Interviewer: The target is the co-chaperone DjlA N-terminal domain-containing protein from a Cellvibrionales bacterium.

Target sequence: MFDKLAQLFSATKTPTETDEKKLSQLAATALLIELCRADNNVDEVEIAEVISIAQSTFGLSEQEAQVLLKEAEQKNNEATSLFEFTEIINSQFDKAAKYQLIKNIWQVAYADKKIDQHEDHLIRKVADLIYVGHGDFIRAKHEILAEQE

Starting minibinder: SSSSTKAIKIIAAVAAILAPILFRKVRRKGGNKKDRRKMIKAFFKAMDSFTEEVIKIIRKEEKKKEKKKKKS

The two are predicted to dock like this:
């Protein structure tokens, strides 16, 4: 999926800074759609809603949305392992970026003002795999909870 | 280019880490469209916030490589 998305959007022209931001937004949308379909609890109406939200949030064109829809129709298992993704993070992110990533994960997890034990466990597993220490894990959680008072 | 591919791989990795949490919360909402929309928006906002940091890191590395190549 990652290489295929890069090919589809890079084939248009040499990317600029704006083009890379757009590609990143498209990749995040495509990955969410792919994970939605892999979950088996998401129907076609929900995928269209995801694309619609991405269009309004990122300003995607109709052509970009159609690319995402076609990618979502293909079953793609290339990046299904959490370990594979954390290896990419470990190779590319320094300590500060990893800390910020854990904060972003908490921000998503706390968006509905609730954290259950399974979500806490998942975030802790991620932190362990990317070598974010216990102190930083707890600090990131508390920073996000304090921001959401 | 290879820098664009690296950026996309990093962003996809971040999204893949966030998505299980999103899906768990969406499933707990039981198909409530309002709550799903809220969670999906939170996911996209988190990804957008992180994208600018990733692009800065990769552009910095790309500029270093260009300077080394064009010195000769």
């Amino acid at each position: 999926m990652f290489d295929k998305l890069a090919q589809l959007f890079s084939a248009t022209k040499t990317p600029t800074e704006t083009d890379e931001k757009k590609l990143s937004q498209l990749a995040a949308t495509a990955l969410l759609i792919e994970l939605c379909r892999a979950d088996n609890n998401v129907d076609e109406v929900e995928i269209a809603e995801v694309i619609s939200i991405a269009q309004s949030t990122f300003g995607l064109s109709e052509q970009e949305a159609q690319v995402l829809l076609k990618e979502a129709e293909q079953k793609n298992n290339e990046a299904t392992s959490l370990f594979e993704f954390t290896e990419i993070i470990n190779s590319q992110f320094d300590k500060a970026a990893k800390y910020q990533l854990i904060k972003n994960i908490w921000q998503v997890a706390y968006a509905d003002k609730k954290i259950d034990q399974h979500e806490d466990h998942l975030i802790r597993k991620v932190a362990d795999l990317i070598y974010v220490g216990h102190g930083d894990f707890i600090r990131a959680k508390h920073e996000i909870l304090a921001e959401q008072e | 280019s290879s820098s664009s591919t690296k950026a996309i791989k990093i962003i996809a990795a971040v999204a893949a880490i966030l998505a299980p949490i999103l899906f768990r919360k969406v499933r707990r909402k039981g198909g409530n469209k309002k709550d799903r929309r809220k969670m999906i928006k939170a996911f996209f906002k988190a990804m957008d916030s992180f994208t600018e940091e990733v692009i800065k890191i990769i552009r910095k590395e790309e500029k270093k490589k260009e300077k080394k190549k064009k010195k000769s």

Designer: All structures and binding outcomes here are computed, not measured.

Interviewer: In binder helix 2, Arg36Glu replaces salt bridges to target Glu46 and Glu49, and Phe44Tyr alters a ring touching target Leu32 and Phe58. Is predicted binding stronger or weaker?

Designer: Neither, so the starting design stays. Glu36 faces a like charge, while Tyr44 keeps most packing and hydrogen-bonds to target Val50's backbone. The effects may cancel.

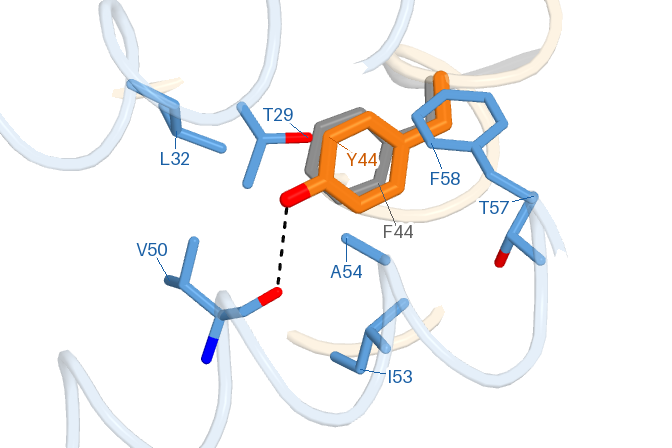
Phe44Tyr, old side chain gray and new orange, with target Leu32, Val50 and Phe58 in blue. Each close-up shows one of several predicted models, with close polar atoms joined by dashes; only those that persist from model to model count as bonds in the text.

Interviewer: In helix 1, Lys9 touches target Phe2 and Asp3, and Val14 touches target Leu101. What impact do Lys9Ser and Val14Ile have?

Designer: Negligible, the prediction says, and neither is kept. Ser9 gives up a salt bridge and meets target Ile88, while Ile14 retains its partner.

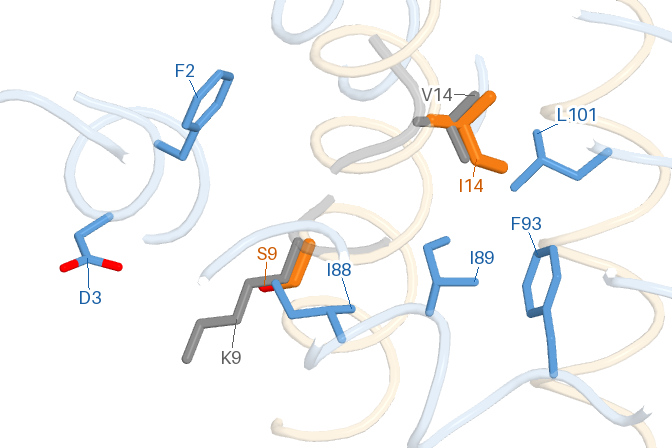
Val14Ile and Lys9Ser near target Phe2, Asp3, Ile88 and Leu101.

Interviewer: Does Val14Ile with Met47Ile, in helix 2 against target Ala28, strengthen or weaken the modelled complex?

Designer: It strengthens it, giving the best design so far. Both residues keep their partners, but binder Ile10 gains target Ile88 and Ile89, perhaps because the helices settle differently.

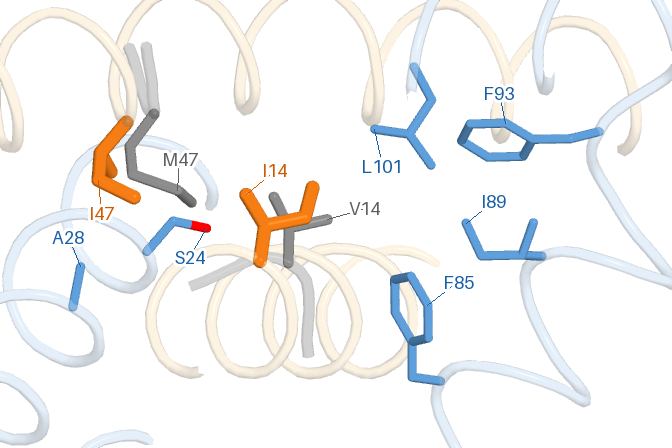
Val14Ile and Met47Ile near target Ala28, Phe93 and Leu101.

Interviewer: In helix 2, Glu52 pairs with target Lys21, and Ile55 touches target Glu17 and Glu20. Do Glu52Asp and Ile55Val shift predicted binding either way?

Designer: No, and both are dropped. Asp52 preserves the salt bridge and Val55 still reaches target Glu20, so shorter side chains seem adequate.

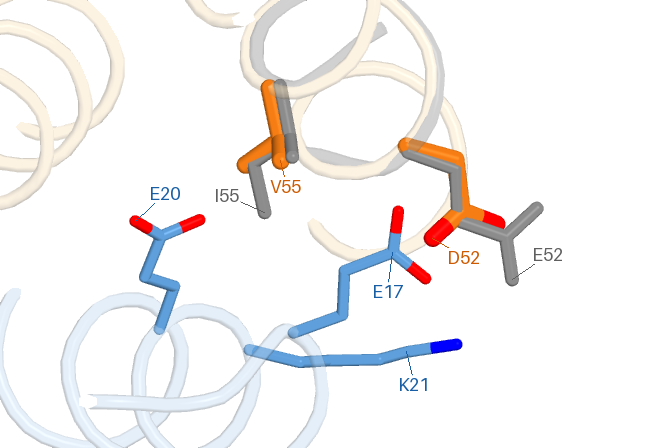
Ile55Val and Glu52Asp near target Glu17, Glu20 and Lys21.

Interviewer: Ile11Val sits in helix 1 against target Ser24. In helix 2, Ala42Val changes a residue without steady contacts, and Phe50Trp one touching target Leu101, Asn104 and Ile105. Which way does computed affinity move?

Designer: Upward, and all three carry forward. Val11 keeps its partner, Val42 reaches target Val108 and Ala111, and Trp50 meets target Phe93 and hydrogen-bonds to Asn104. Extra buried surface and the indole's bond plausibly help, though no mutation is isolated.

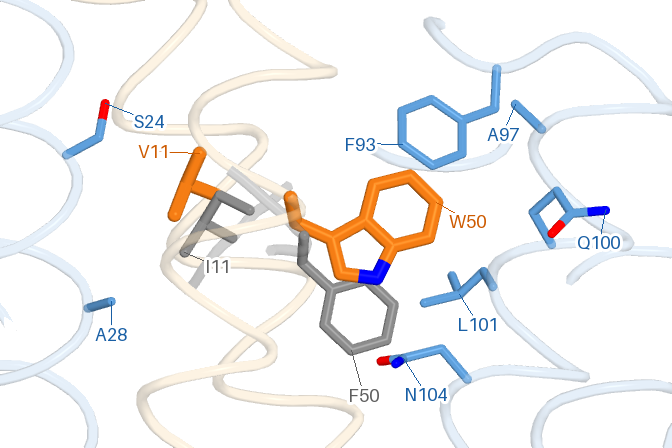
Phe50Trp and Ile11Val near target Ser24, Phe93 and Asn104.

Interviewer: Binder Arg36 now pairs with target Glu49, and Phe44 lies among target Leu32, Val50, Ile53 and Phe58. With Arg36Ser and Phe44Asp, is predicted binding stronger or weaker?

Designer: Weaker. Ser36 has no lasting partner, and Asp44 only touches target Phe58 and hydrogen-bonds to Gln25. A carboxylate probably suits this greasy patch poorly, and the lost salt bridge may contribute.

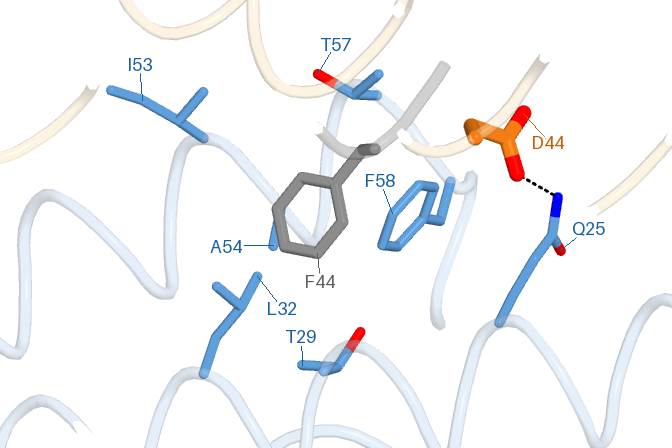
Phe44Asp near target Gln25, Leu32, Ile53 and Phe58.

Interviewer: Lys6 in helix 1 hydrogen-bonds to target Gln92, and Arg59 in helix 2 pairs with target Glu20. How would you describe the impact of Lys6Trp and Arg59Val?

Designer: Strongly negative, by prediction. Trp6 rests against target Ile88 and Gln92, while Val59 holds nothing steadily. The new packing apparently cannot replace the polar links.

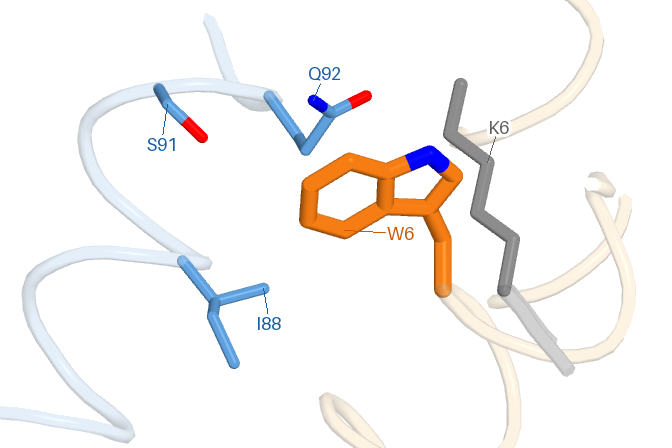
Lys6Trp near target Ile88, Ser91 and Gln92.

Interviewer: Arg37Asn, Ile40Thr and Phe44Ile change helix 2 residues that all touch target Ile53. Do they strengthen or weaken the modelled complex?

Designer: They weaken it. All keep that contact, but Asn37 loses target Glu49, and Ile44 loses target Thr29, Leu32 and Val50. Although Thr40 picks up Val50, the smaller side chains probably fill the patch less well.

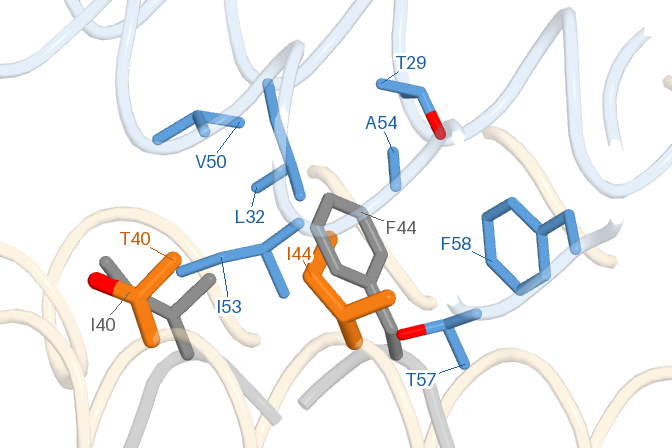
Phe44Ile and Ile40Thr near target Leu32, Val50 and Ile53.

Interviewer: Ile17Met changes a helix 1 residue touching target Thr86, Ile89, Ile105 and Val126, and comes with Ile55Val, beside target Glu20 and Lys21. What is the direction of any change?

Designer: Upward: predicted binding improves, making this the best design so far. Met17 trades target Ile105 for Phe85 and Leu101, and Val55 touches target Glu17 and Glu20. Ile55Val appeared in a neutral variant, so flexible methionine fitting the pocket is the likelier, unproven explanation.

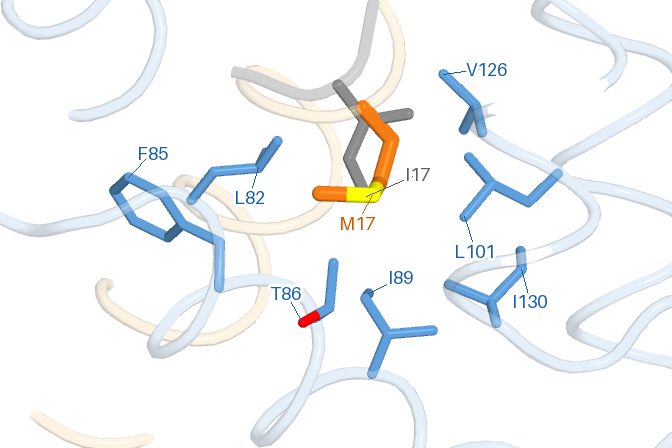
Ile17Met near target Phe85, Ile89, Leu101 and Val126.

Interviewer: In helix 2, Asp35 touches target Asp112, and Thr51 touches target Lys21. Where does predicted affinity go with Asp35Glu and Thr51Ser?

Designer: Nowhere, so neither stays. Glu35 loses a like-charged neighbour and Ser51 keeps its contact, suggesting that threonine's methyl matters little.

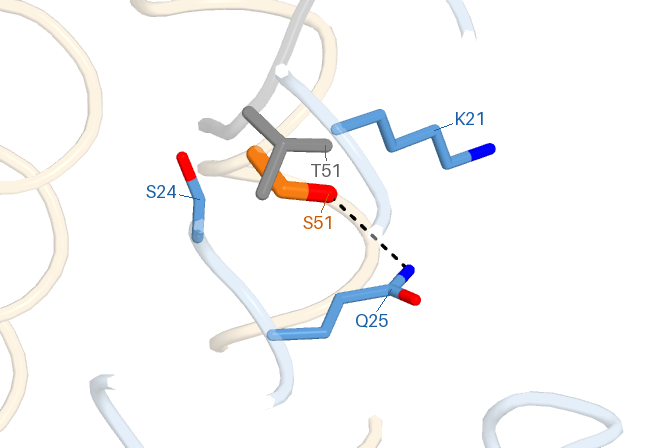
Thr51Ser near target Lys21, Ser24 and Gln25.

Interviewer: Asp35Glu and Thr51Ser return with Asp48Lys, also in helix 2, where aspartate hydrogen-bonds to target Gln25 and touches Phe58. Stronger or weaker?

Designer: Predicted binding is about equal, and none is kept. Lys48 still touches target Phe58, while Ser51 now bonds to target Gln25, possibly compensating.

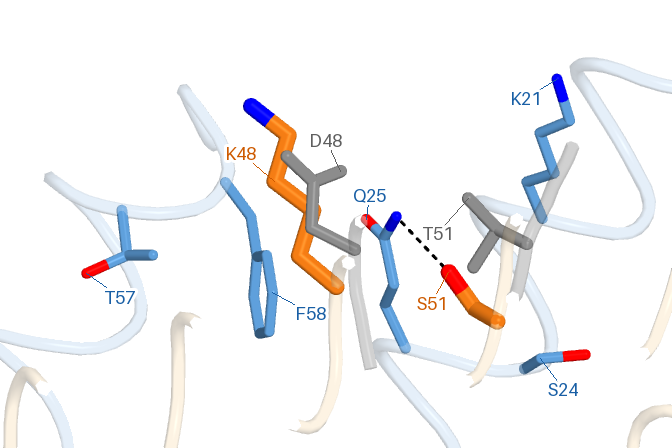
Thr51Ser and Asp48Lys near target Lys21, Gln25 and Phe58.

Interviewer: Early in helix 1, Ser4 grazes target Pro15 and Glu20, and Ile8 meets target Phe2 and Leu23. What impact do Ser4Ala and Ile8Val have?

Designer: A large negative one on predicted binding. Ala4 touches target Glu20, Val8 trades target Phe2 for Ser24, and contacts shift farther along the helix. These changes don't readily explain so large a drop.

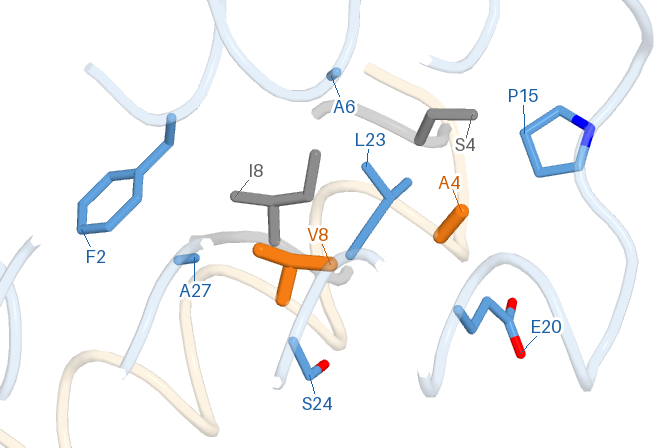
Ile8Val and Ser4Ala near target Phe2, Glu20 and Leu23.

Interviewer: Ile8Val now comes with Ile21Val, at a helix 1 position touching target Ile105, Val108, Glu119 and Ile123. Does that strengthen or weaken the modelled complex?

Designer: Neither, so the design is unchanged. Val8 keeps its partners, and Val21 loses only target Glu119. This hints that the previous drop involves Ser4Ala, alone or in combination.

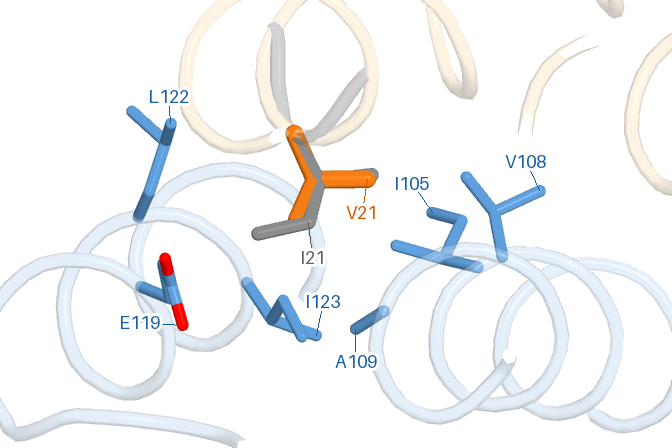
Ile21Val near target Ile105, Val108, Glu119 and Ile123.

Interviewer: Phe23Val shrinks a helix 1 residue against target Leu32, Leu35 and Cys36, alongside Asp35Glu near target Asp112. Does predicted binding change in either direction?

Designer: No, and neither is retained. Val23 trades target Leu32 for Asp39, and Glu35 again lacks a stable partner. The ring seems dispensable here.

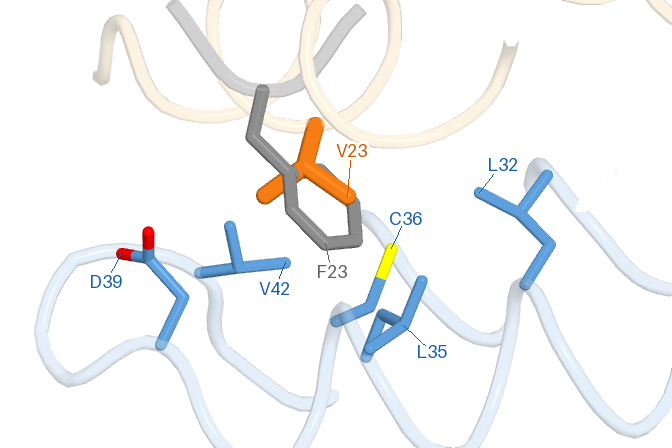
Phe23Val near target Leu32, Leu35, Cys36 and Asp39.

Interviewer: Phe44Val and Trp50Gln replace helix 2 aromatics, one against target Leu32 and Phe58, the other against target Phe93, Leu101 and Asn104. Which way does computed affinity move?

Designer: Far downward. Val44 loses target Thr29, Leu32 and Val50, and Gln50 touches only target Asn104, without the hydrogen bond. Both patches are probably underfilled, though their shares cannot be separated.

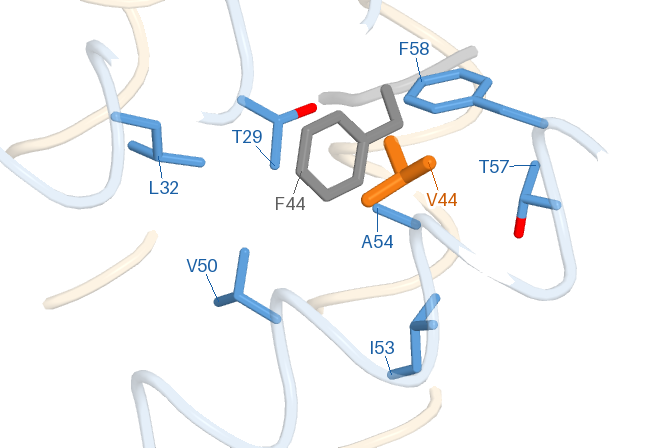
Phe44Val near target Thr29, Leu32, Val50 and Phe58.

Interviewer: Ser1Leu changes the binder's free tip. Arg24Lys in helix 1 and Arg28Leu in the following loop replace residues paired with target Asp116 and Glu119, respectively. Stronger or weaker?

Designer: Far weaker in the prediction, which cannot place the binder reliably, so there are no new contacts to interpret. Losing the arginines at this acidic patch is a plausible cause.

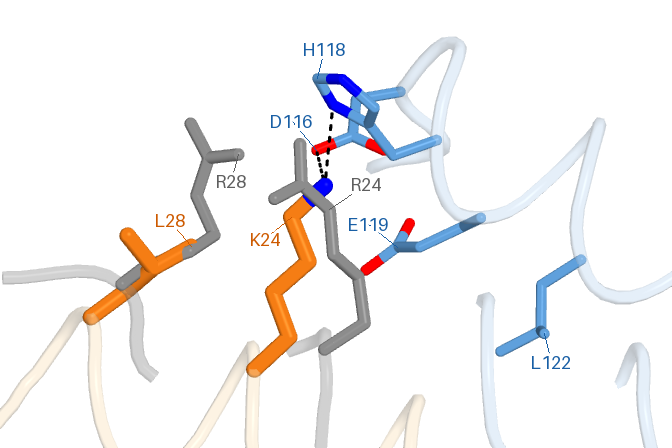
Arg24Lys and Arg28Leu with target Asp116, His118, Glu119 and Leu122.

Interviewer: Which design is best overall?

Designer: The one carrying Ile11Val, Val14Ile, Ile17Met, Ala42Val, Met47Ile, Phe50Trp and Ile55Val. It is predicted to bind far better than the start, with a confidently modelled interface.

Its sequence: SSSSTKAIKIVAAIAAMLAPILFRKVRRKGGNKKDRRKMIKVFFKAIDSWTEEVVKIIRKEEKKKEKKKKKS

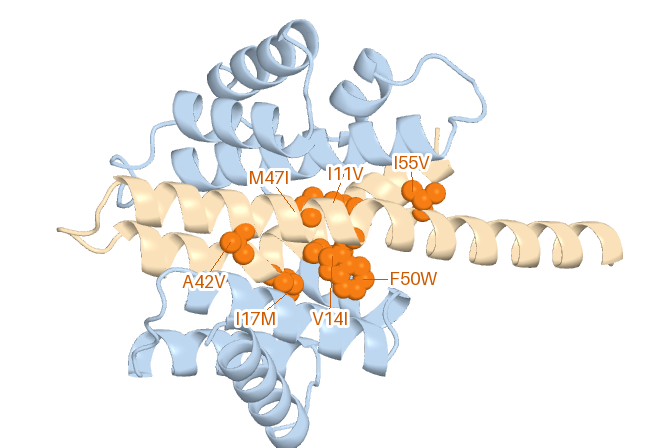
The final complex, target pale blue and binder pale orange, with mutated side chains as orange spheres.

Interviewer: What does this target want from a binder?

Designer: The predictions favor two helices with nonpolar faces. In helix 1, Ile14 meets target Phe93, and flexible Met17 reaches target Phe85 and Leu101. Helix 2 offers aliphatic Val42 and Ile47, an aromatic at 44 between target Leu32 and Phe58, and Trp50, which combines packing with a hydrogen bond to target Asn104.

Around that core, they favor positive side chains: Arg24, Lys25 and Arg28 facing target Asp112, Asp116 and Glu119, Lys6 at target Gln92, and Arg59 at target Glu20. Binder positions 21 and 23 appear to tolerate valine.

They disfavor small or charged residues at 44, losing Trp50, removing those polar links, and possibly replacing Ser4. Each warning is an inference from mutations made together.